Engineer: The target is an Immunity protein 35 domain-containing protein, with this sequence: MVSKDEAVVSAAEFLKKVAHPDRAESVVMLPETAIEFTYGWTVCFDFKEHIETGDFTQAPFSAVIVVPHDRSAAHFAPTFPPTEEYMALQASGNWPPRKAPPRSPCPSIPPESTRCT

The starting design is a 71-residue minibinder: SLSEEDFDELEKIFIRVFEEYKRWARGRRSRRVRRRIIRRLRMLIRIFKRAGKKGMVRKAERILRHILAAQ

Predicted starting complex, target first:
Amino acid sequence: MVSKDEAVVSAAEFLKKVAHPDRAESVVMLPETAIEFTYGWTVCFDFKEHIETGDFTQAPFSAVIVVPHDRSAAHFAPTFPPTEEYMALQASGNWPPRKAPPRSPCPSIPPESTRCT
Amino acid sequence: SLSEEDFDELEKIFIRVFEEYKRWARGRRSRRVRRRIIRRLRMLIRIFKRAGKKGMVRKAERILRHILAAQ
Repeated sequence: MVSKDEAVVSAAEFLKKVAHPDRAESVVMLPETAIEFTYGWTVCFDFKEHIETGDFTQAPFSAVIVVPHDRSAAHFAPTFPPTEEYMALQASGNWPPRKAPPRSPCPSIPPESTRCT
Repeated sequence: SLSEEDFDELEKIFIRVFEEYKRWARGRRSRRVRRRIIRRLRMLIRIFKRAGKKGMVRKAERILRHILAAQ
């Protein structure tokens, strides 16, 4: 099992070494955004330049990082399905799905409530 | 309607559009490139709305607002 603190460290390493090596010094983790699921954690980040200036060209495209409890590689949450559904599919061994599922968009938690999107 | 493979491809397209917007905003700001970015964003917004991907709609609409306000 991965702790919240471990998840934040793992997400930071992924961002600095894999996703954004050219901007490693600009990565700011947002541990208050961390959410635990059965599959693992989600945690958000932003770039310092975006936080400090509001300059939208400095914002990251994808800001939600998944850190699996099984210690497999940290990665960005996919654009579809909604993050809660993605985490549930991973936990149950049903990712990726074989066919497009019935429509079930719009989880109860609006994405806008996080700084990540 | 859309499959998971289709959304993986749409994510790649959206990332490319966002990177193109960033380059356009920092560079010469060609009208032709601006129009192309706007057209692609509007298409993505329609698709993400139909799929219920509200976070992606909001992100795409934010980019659209920025590029519409800039020239």

How does it sit?

Analyst: All the structures and outcomes here are computed predictions, untested by experiment. From binder helix 1, Phe14, Ile15, Phe18, Tyr21 and Lys22 cover a patch formed by target Phe56, Thr57 and Phe61, while Glu4 meets target Pro97. The binder's loop residue Lys53 rests on target Phe80. From helix 3, Met56 touches target Thr79, Arg58 pairs with target Glu112, Lys59 hydrogen-bonds to the backbone of target Phe61, and Arg62, Ile63 and His66 gather around target Phe56.

Engineer: Could Y21F boost the binder's affinity for the target?

Analyst: No, predicted binding stays level. Either ring lies against target Phe56 and Thr57, so the hydroxyl seems dispensable. The starting design remains the template, the best so far, on which the next variant is built.

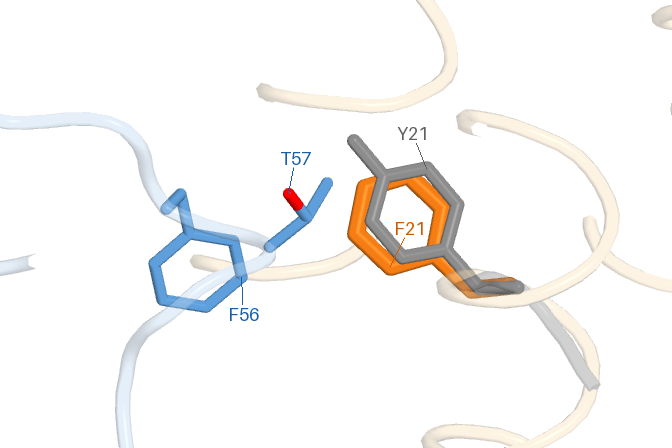
Y21F beside target Phe56 and Thr57, with the old side chain gray, the new one orange and target residues blue. These views use one predicted model apiece and draw its polar contacts as dashes; the text follows the consensus of the predictions, so the two can differ.

Engineer: Briefly, what does R58H do to binding?

Analyst: It is predicted to impair it. Binder Arg58 forms a salt bridge with target Glu112, and with histidine the binder cannot be placed reliably. A shorter, mostly neutral side chain probably cannot sustain that pairing.

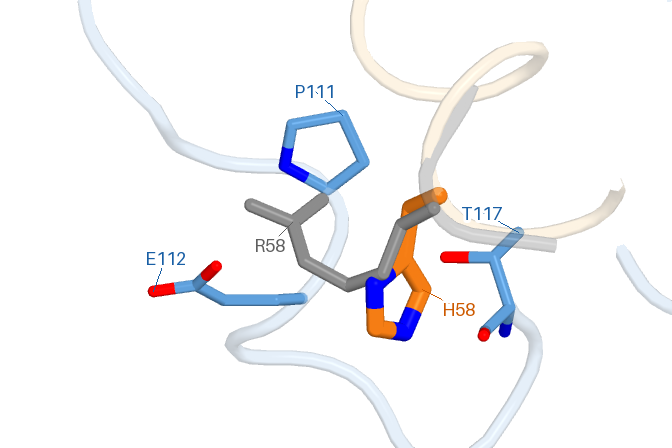
R58H laid onto the template's pose, with target Pro111, Glu112 and Thr117.

Engineer: Is the K22S variant predicted to be the better binder?

Analyst: No, predicted worse. Binder Lys22 leans on target Thr57, whereas the variant has no dependable bound arrangement. Serine may be too short to replace the packing of lysine's long stem.

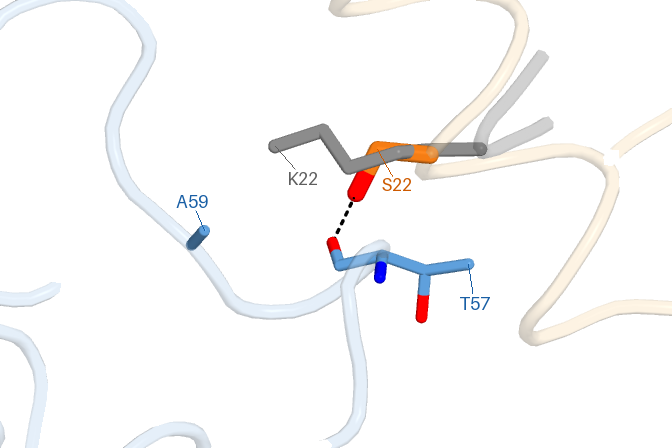
K22S with target Thr57 and Ala59.

Engineer: Is the F14L variant going to bind the target worse?

Analyst: No, it is predicted to bind far better. Leucine keeps helix 1 in contact with target Phe61, but the binder shifts and its Lys59 gains a hydrogen bond to target Thr79. The smaller hydrophobic side chain may let the helices settle more favorably. F14L becomes the template.

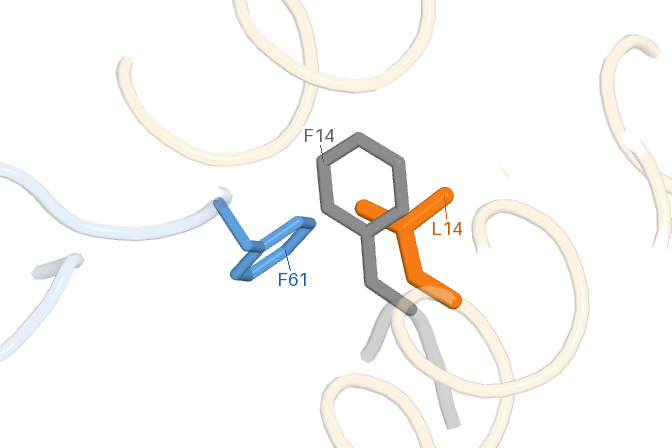
F14L with target Phe61.

Engineer: Does the E4Q variant lose affinity?

Analyst: No, predicted affinity is preserved. In this template, binder Glu4 only grazes target Phe80 and Ala100. Glutamine hydrogen-bonds to the backbone of target Phe80 and lies against Trp95 and Pro97. Binder Glu11 also gains packing and a backbone hydrogen bond at target Thr79, while binder Lys59 loses a hydrogen bond to target Ser62. These changes may offset each other, and the template keeps Glu4.

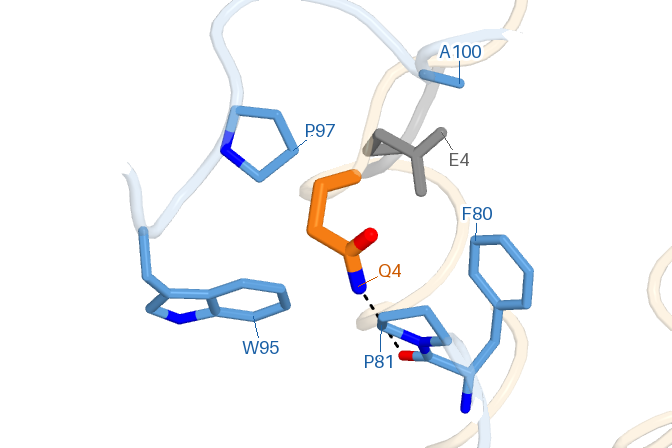
E4Q with target Phe80, Trp95, Pro97 and Ala100.

Engineer: Up, down or flat: how does F18I affect binding?

Analyst: Sharply down, in the prediction. Binder Phe18 spans target Phe56 and Phe61, and isoleucine leaves the binder without a credible placement. A short, branched side chain probably cannot bridge those two rings.

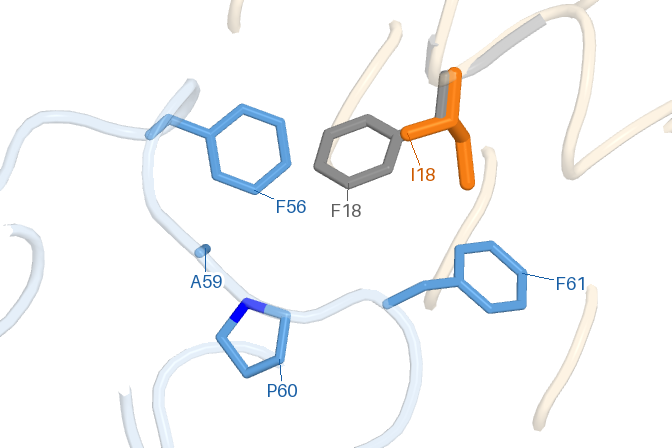
F18I laid onto the template's pose, with target Phe56, Ala59, Pro60 and Phe61.

Engineer: Could F18Y strengthen binding?

Analyst: No, it is expected to weaken it greatly. Tyrosine retains both aromatic contacts and adds hydrogen bonds to the backbone of target Phe56 and Ala59, so the contacts don't explain the loss. One possibility is that stripping water from the hydroxyl costs more than those bonds repay.

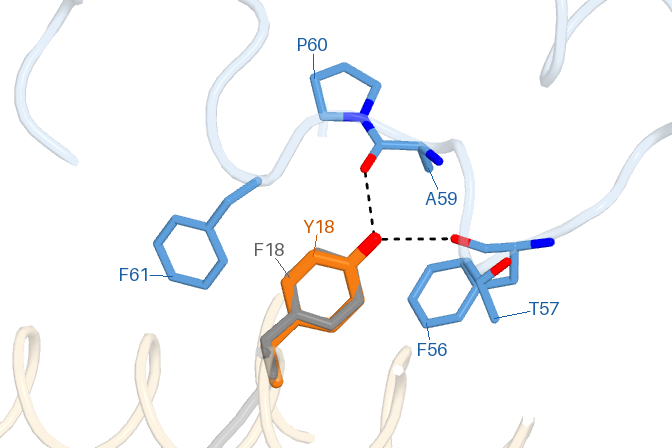
F18Y with target Phe56, Ala59 and Phe61.

Engineer: In brief, K53A and binding?

Analyst: A predicted improvement. Alanine in the binder's loop touches target Phe80, as lysine does. Binder Glu4 gains contact with target Trp95 and Pro96, and binder Glu11 hydrogen-bonds to the backbone of target Thr79, though binder Lys59 loses its bond to target Ser62. A small nonpolar group may suit the neighboring ring better than a long charged one. The template is now F14L/K53A.

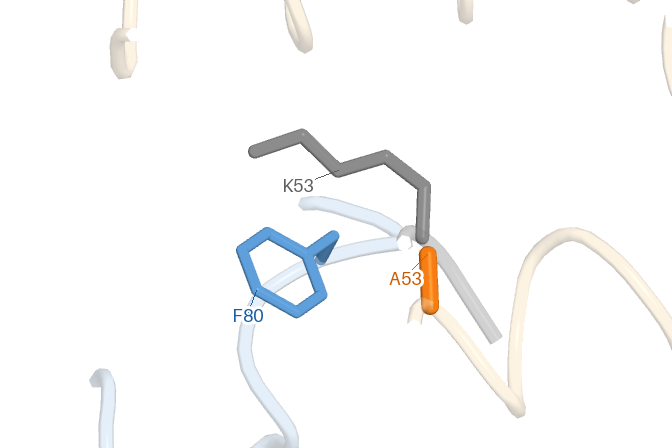
K53A with target Phe80.

Engineer: Is K59N predicted to make a better binder?

Analyst: No, predicted far worse. Binder Lys59 lies along target Phe61 and Thr79, hydrogen-bonding to the backbone of the first and also to the second. Asparagine hardly reaches either, and binder Met56 loses contact with target Phe80. Polarity without lysine's length and charge appears insufficient.

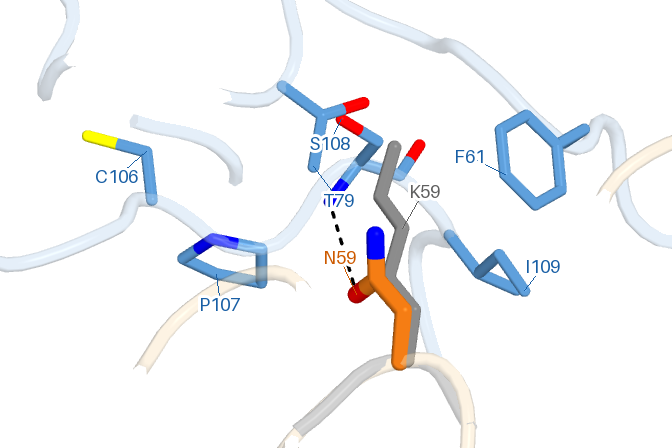
K59N with target Phe61, Thr79 and Cys106 through Ile109, the old binder laid onto the new pose.

Engineer: Will the H66N variant bind worse?

Analyst: No, about equally, as modelled. Histidine and asparagine both meet target Phe56 from late in helix 3, which suggests this contact needs no ring. The template keeps His66.

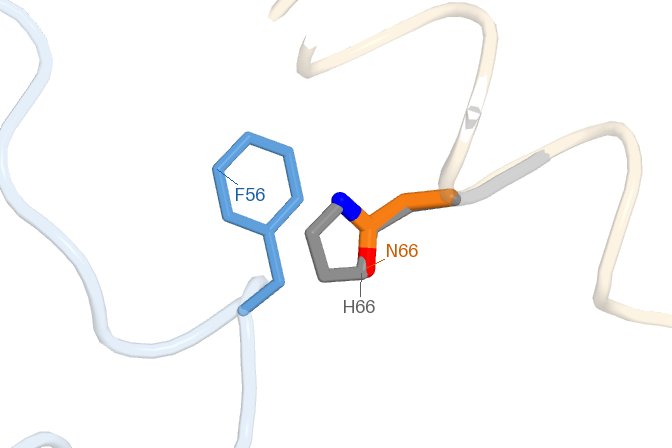
H66N with target Phe56, the old binder laid onto the new pose.

Engineer: Does F18M cost affinity?

Analyst: Yes, the predicted loss is large. Methionine still touches target Phe56 and Phe61 and adds Ala59, but the binder moves. Its Lys22 gains a hydrogen bond to the backbone of target Ala59, and its Tyr21 leaves target Thr57. A flexible chain seems a poor substitute for a flat, rigid ring here.

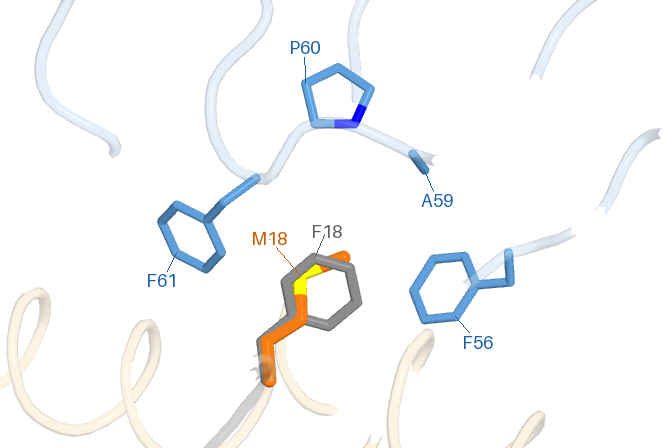
F18M with target Phe56, Ala59 and Phe61, the old binder laid onto the new pose.

Engineer: Up, down or flat for I63F?

Analyst: Predicted binding goes far down. Both side chains reach target Phe56 from helix 3, so the contacts offer no explanation. The larger ring may crowd a spot already surrounded by binder side chains.

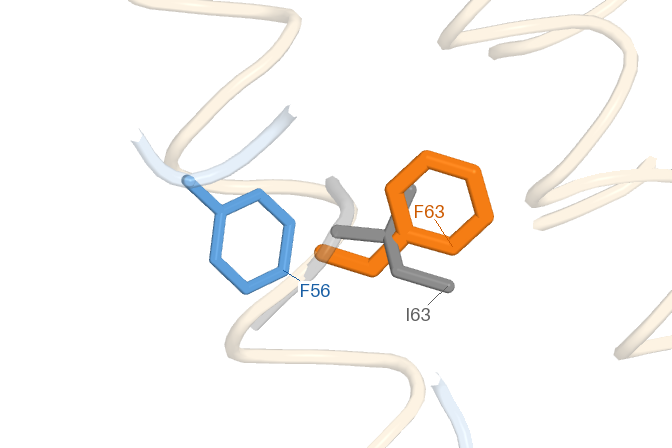
I63F with target Phe56, the old binder laid onto the new pose.

Engineer: Could A53G boost affinity?

Analyst: No, binding is expected to stay level. Without alanine's methyl group, this loop position only brushes target Phe80, and binder Met56 also loses contact with that ring. Those contacts apparently contribute little. Ala53 stays in the template.

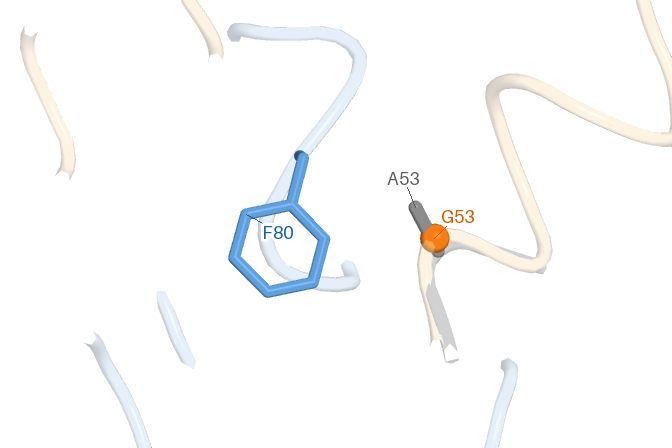
A53G with target Phe80, the old binder laid onto the new pose.

Engineer: Briefly, how about G52T?

Analyst: No appreciable effect is predicted. Glycine and threonine alike scarcely touch target Phe80, so this binder loop position seems peripheral. The mutation is not carried forward.

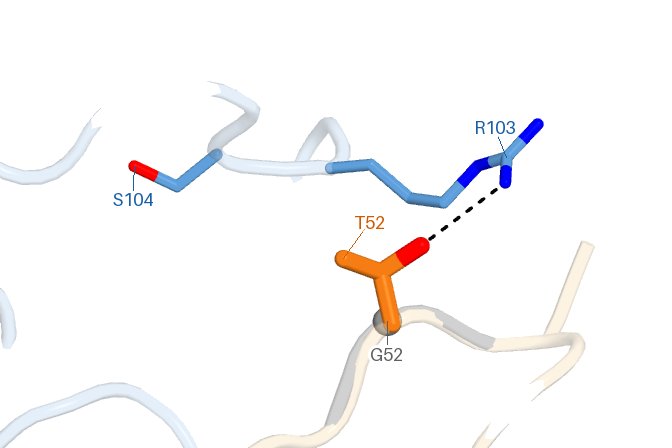
G52T with target Arg103 and Ser104, the old binder laid onto the new pose.

Engineer: Is the R62Y variant predicted to bind better?

Analyst: No, predicted much worse. Like arginine, tyrosine rests against target Phe56, but the pose changes and binder Lys59 loses its hydrogen bond to target Thr79. The stiff ring may push helix 3 out of a position that arginine's flexible chain allows.

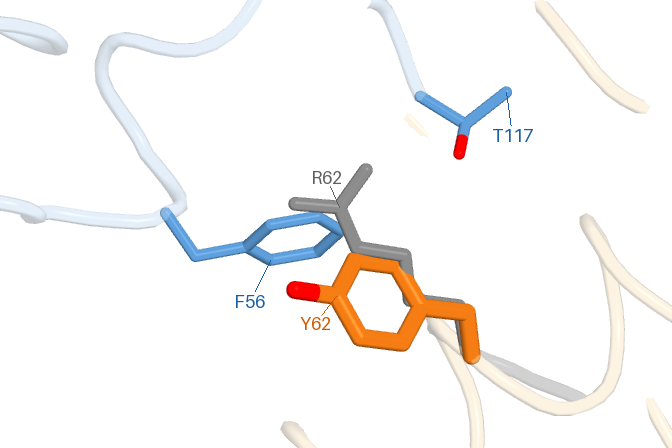
R62Y with target Phe56 and Thr117, the old binder laid onto the new pose.

Engineer: On the F14L/K53A template, is E4Q going to bind worse?

Analyst: No, it is predicted to bind better, and the mutation joins the template. Binder Glu4 here lies against target Trp95, Pro96 and Pro97. Glutamine keeps the Trp95 and Pro97 contacts and adds a hydrogen bond to the backbone of target Phe80, plausibly because its amide can donate one where glutamate cannot. The same mutation is neutral without K53A, so its benefit appears to depend on that loop change.

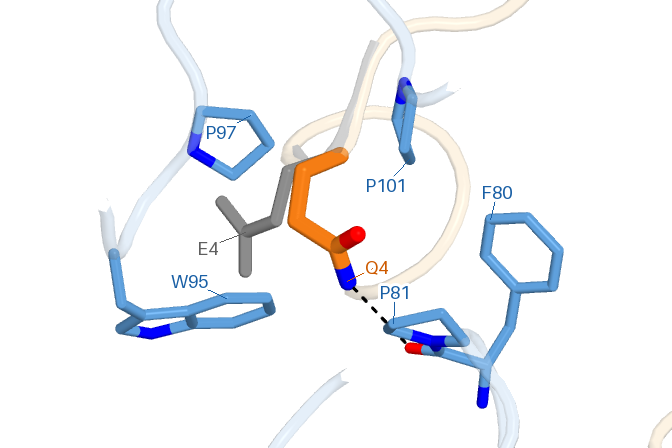
E4Q with target Phe80, Trp95 and Pro97, the old binder laid onto the new pose.

Engineer: Does the Y21I variant lose affinity?

Analyst: Yes, predicted affinity falls. Binder Tyr21 covers target Phe56 and Thr57, while isoleucine reaches only Phe56. Binder Phe18 and Arg62 both come away from that ring, and binder Lys59 loses its hydrogen bond to target Thr79, although binder Ile63 gains contact with target Phe61. Since phenylalanine is tolerated here in the starting design, the ring is probably what matters.

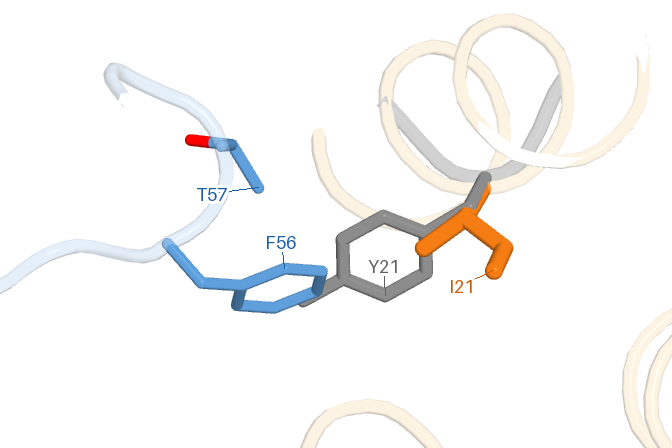
Y21I with target Phe56 and Thr57.

Engineer: Which design comes out best overall?

Analyst: E4Q/F14L/K53A, which has a confidently modelled interface and is predicted to bind far better than the start. Its sequence is: SLSQEDFDELEKILIRVFEEYKRWARGRRSRRVRRRIIRRLRMLIRIFKRAGAKGMVRKAERILRHILAAQ

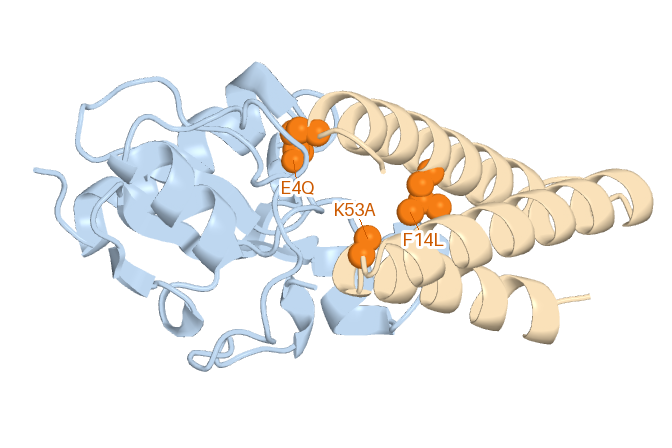
The whole E4Q/F14L/K53A complex, with the target pale blue, the binder pale orange and the mutated side chains as orange spheres.

Engineer: What does this target want from a binder?

Analyst: The predictions favor closely fitted packing around target Phe56 and Phe61. On the binder, that means leucine over phenylalanine at 14, phenylalanine at 18, an aromatic ring at 21 and isoleucine over phenylalanine at 63. They also favor the binder's long, positive side chains: Lys59 reaching target Phe61 and Thr79, Arg62 against target Phe56 and, judging from the starting design, Lys22 and Arg58.

Near target Phe80, they favor a small residue at binder position 53, together with glutamine at 4 to bond with the target backbone. Binder Phe7, Glu11, Ile15 and Met56 also line the interface, but no variant tests them, while positions 52 and 66 tolerate the mutations tried.

The changes to avoid, by these predictions, are isoleucine, methionine or tyrosine at binder position 18, isoleucine at 21, aromatic rings at 62 or 63, and shorter side chains at 22, 58 or 59. Extra contacts alone are a poor guide: F18Y adds hydrogen bonds and is still predicted to bind far worse.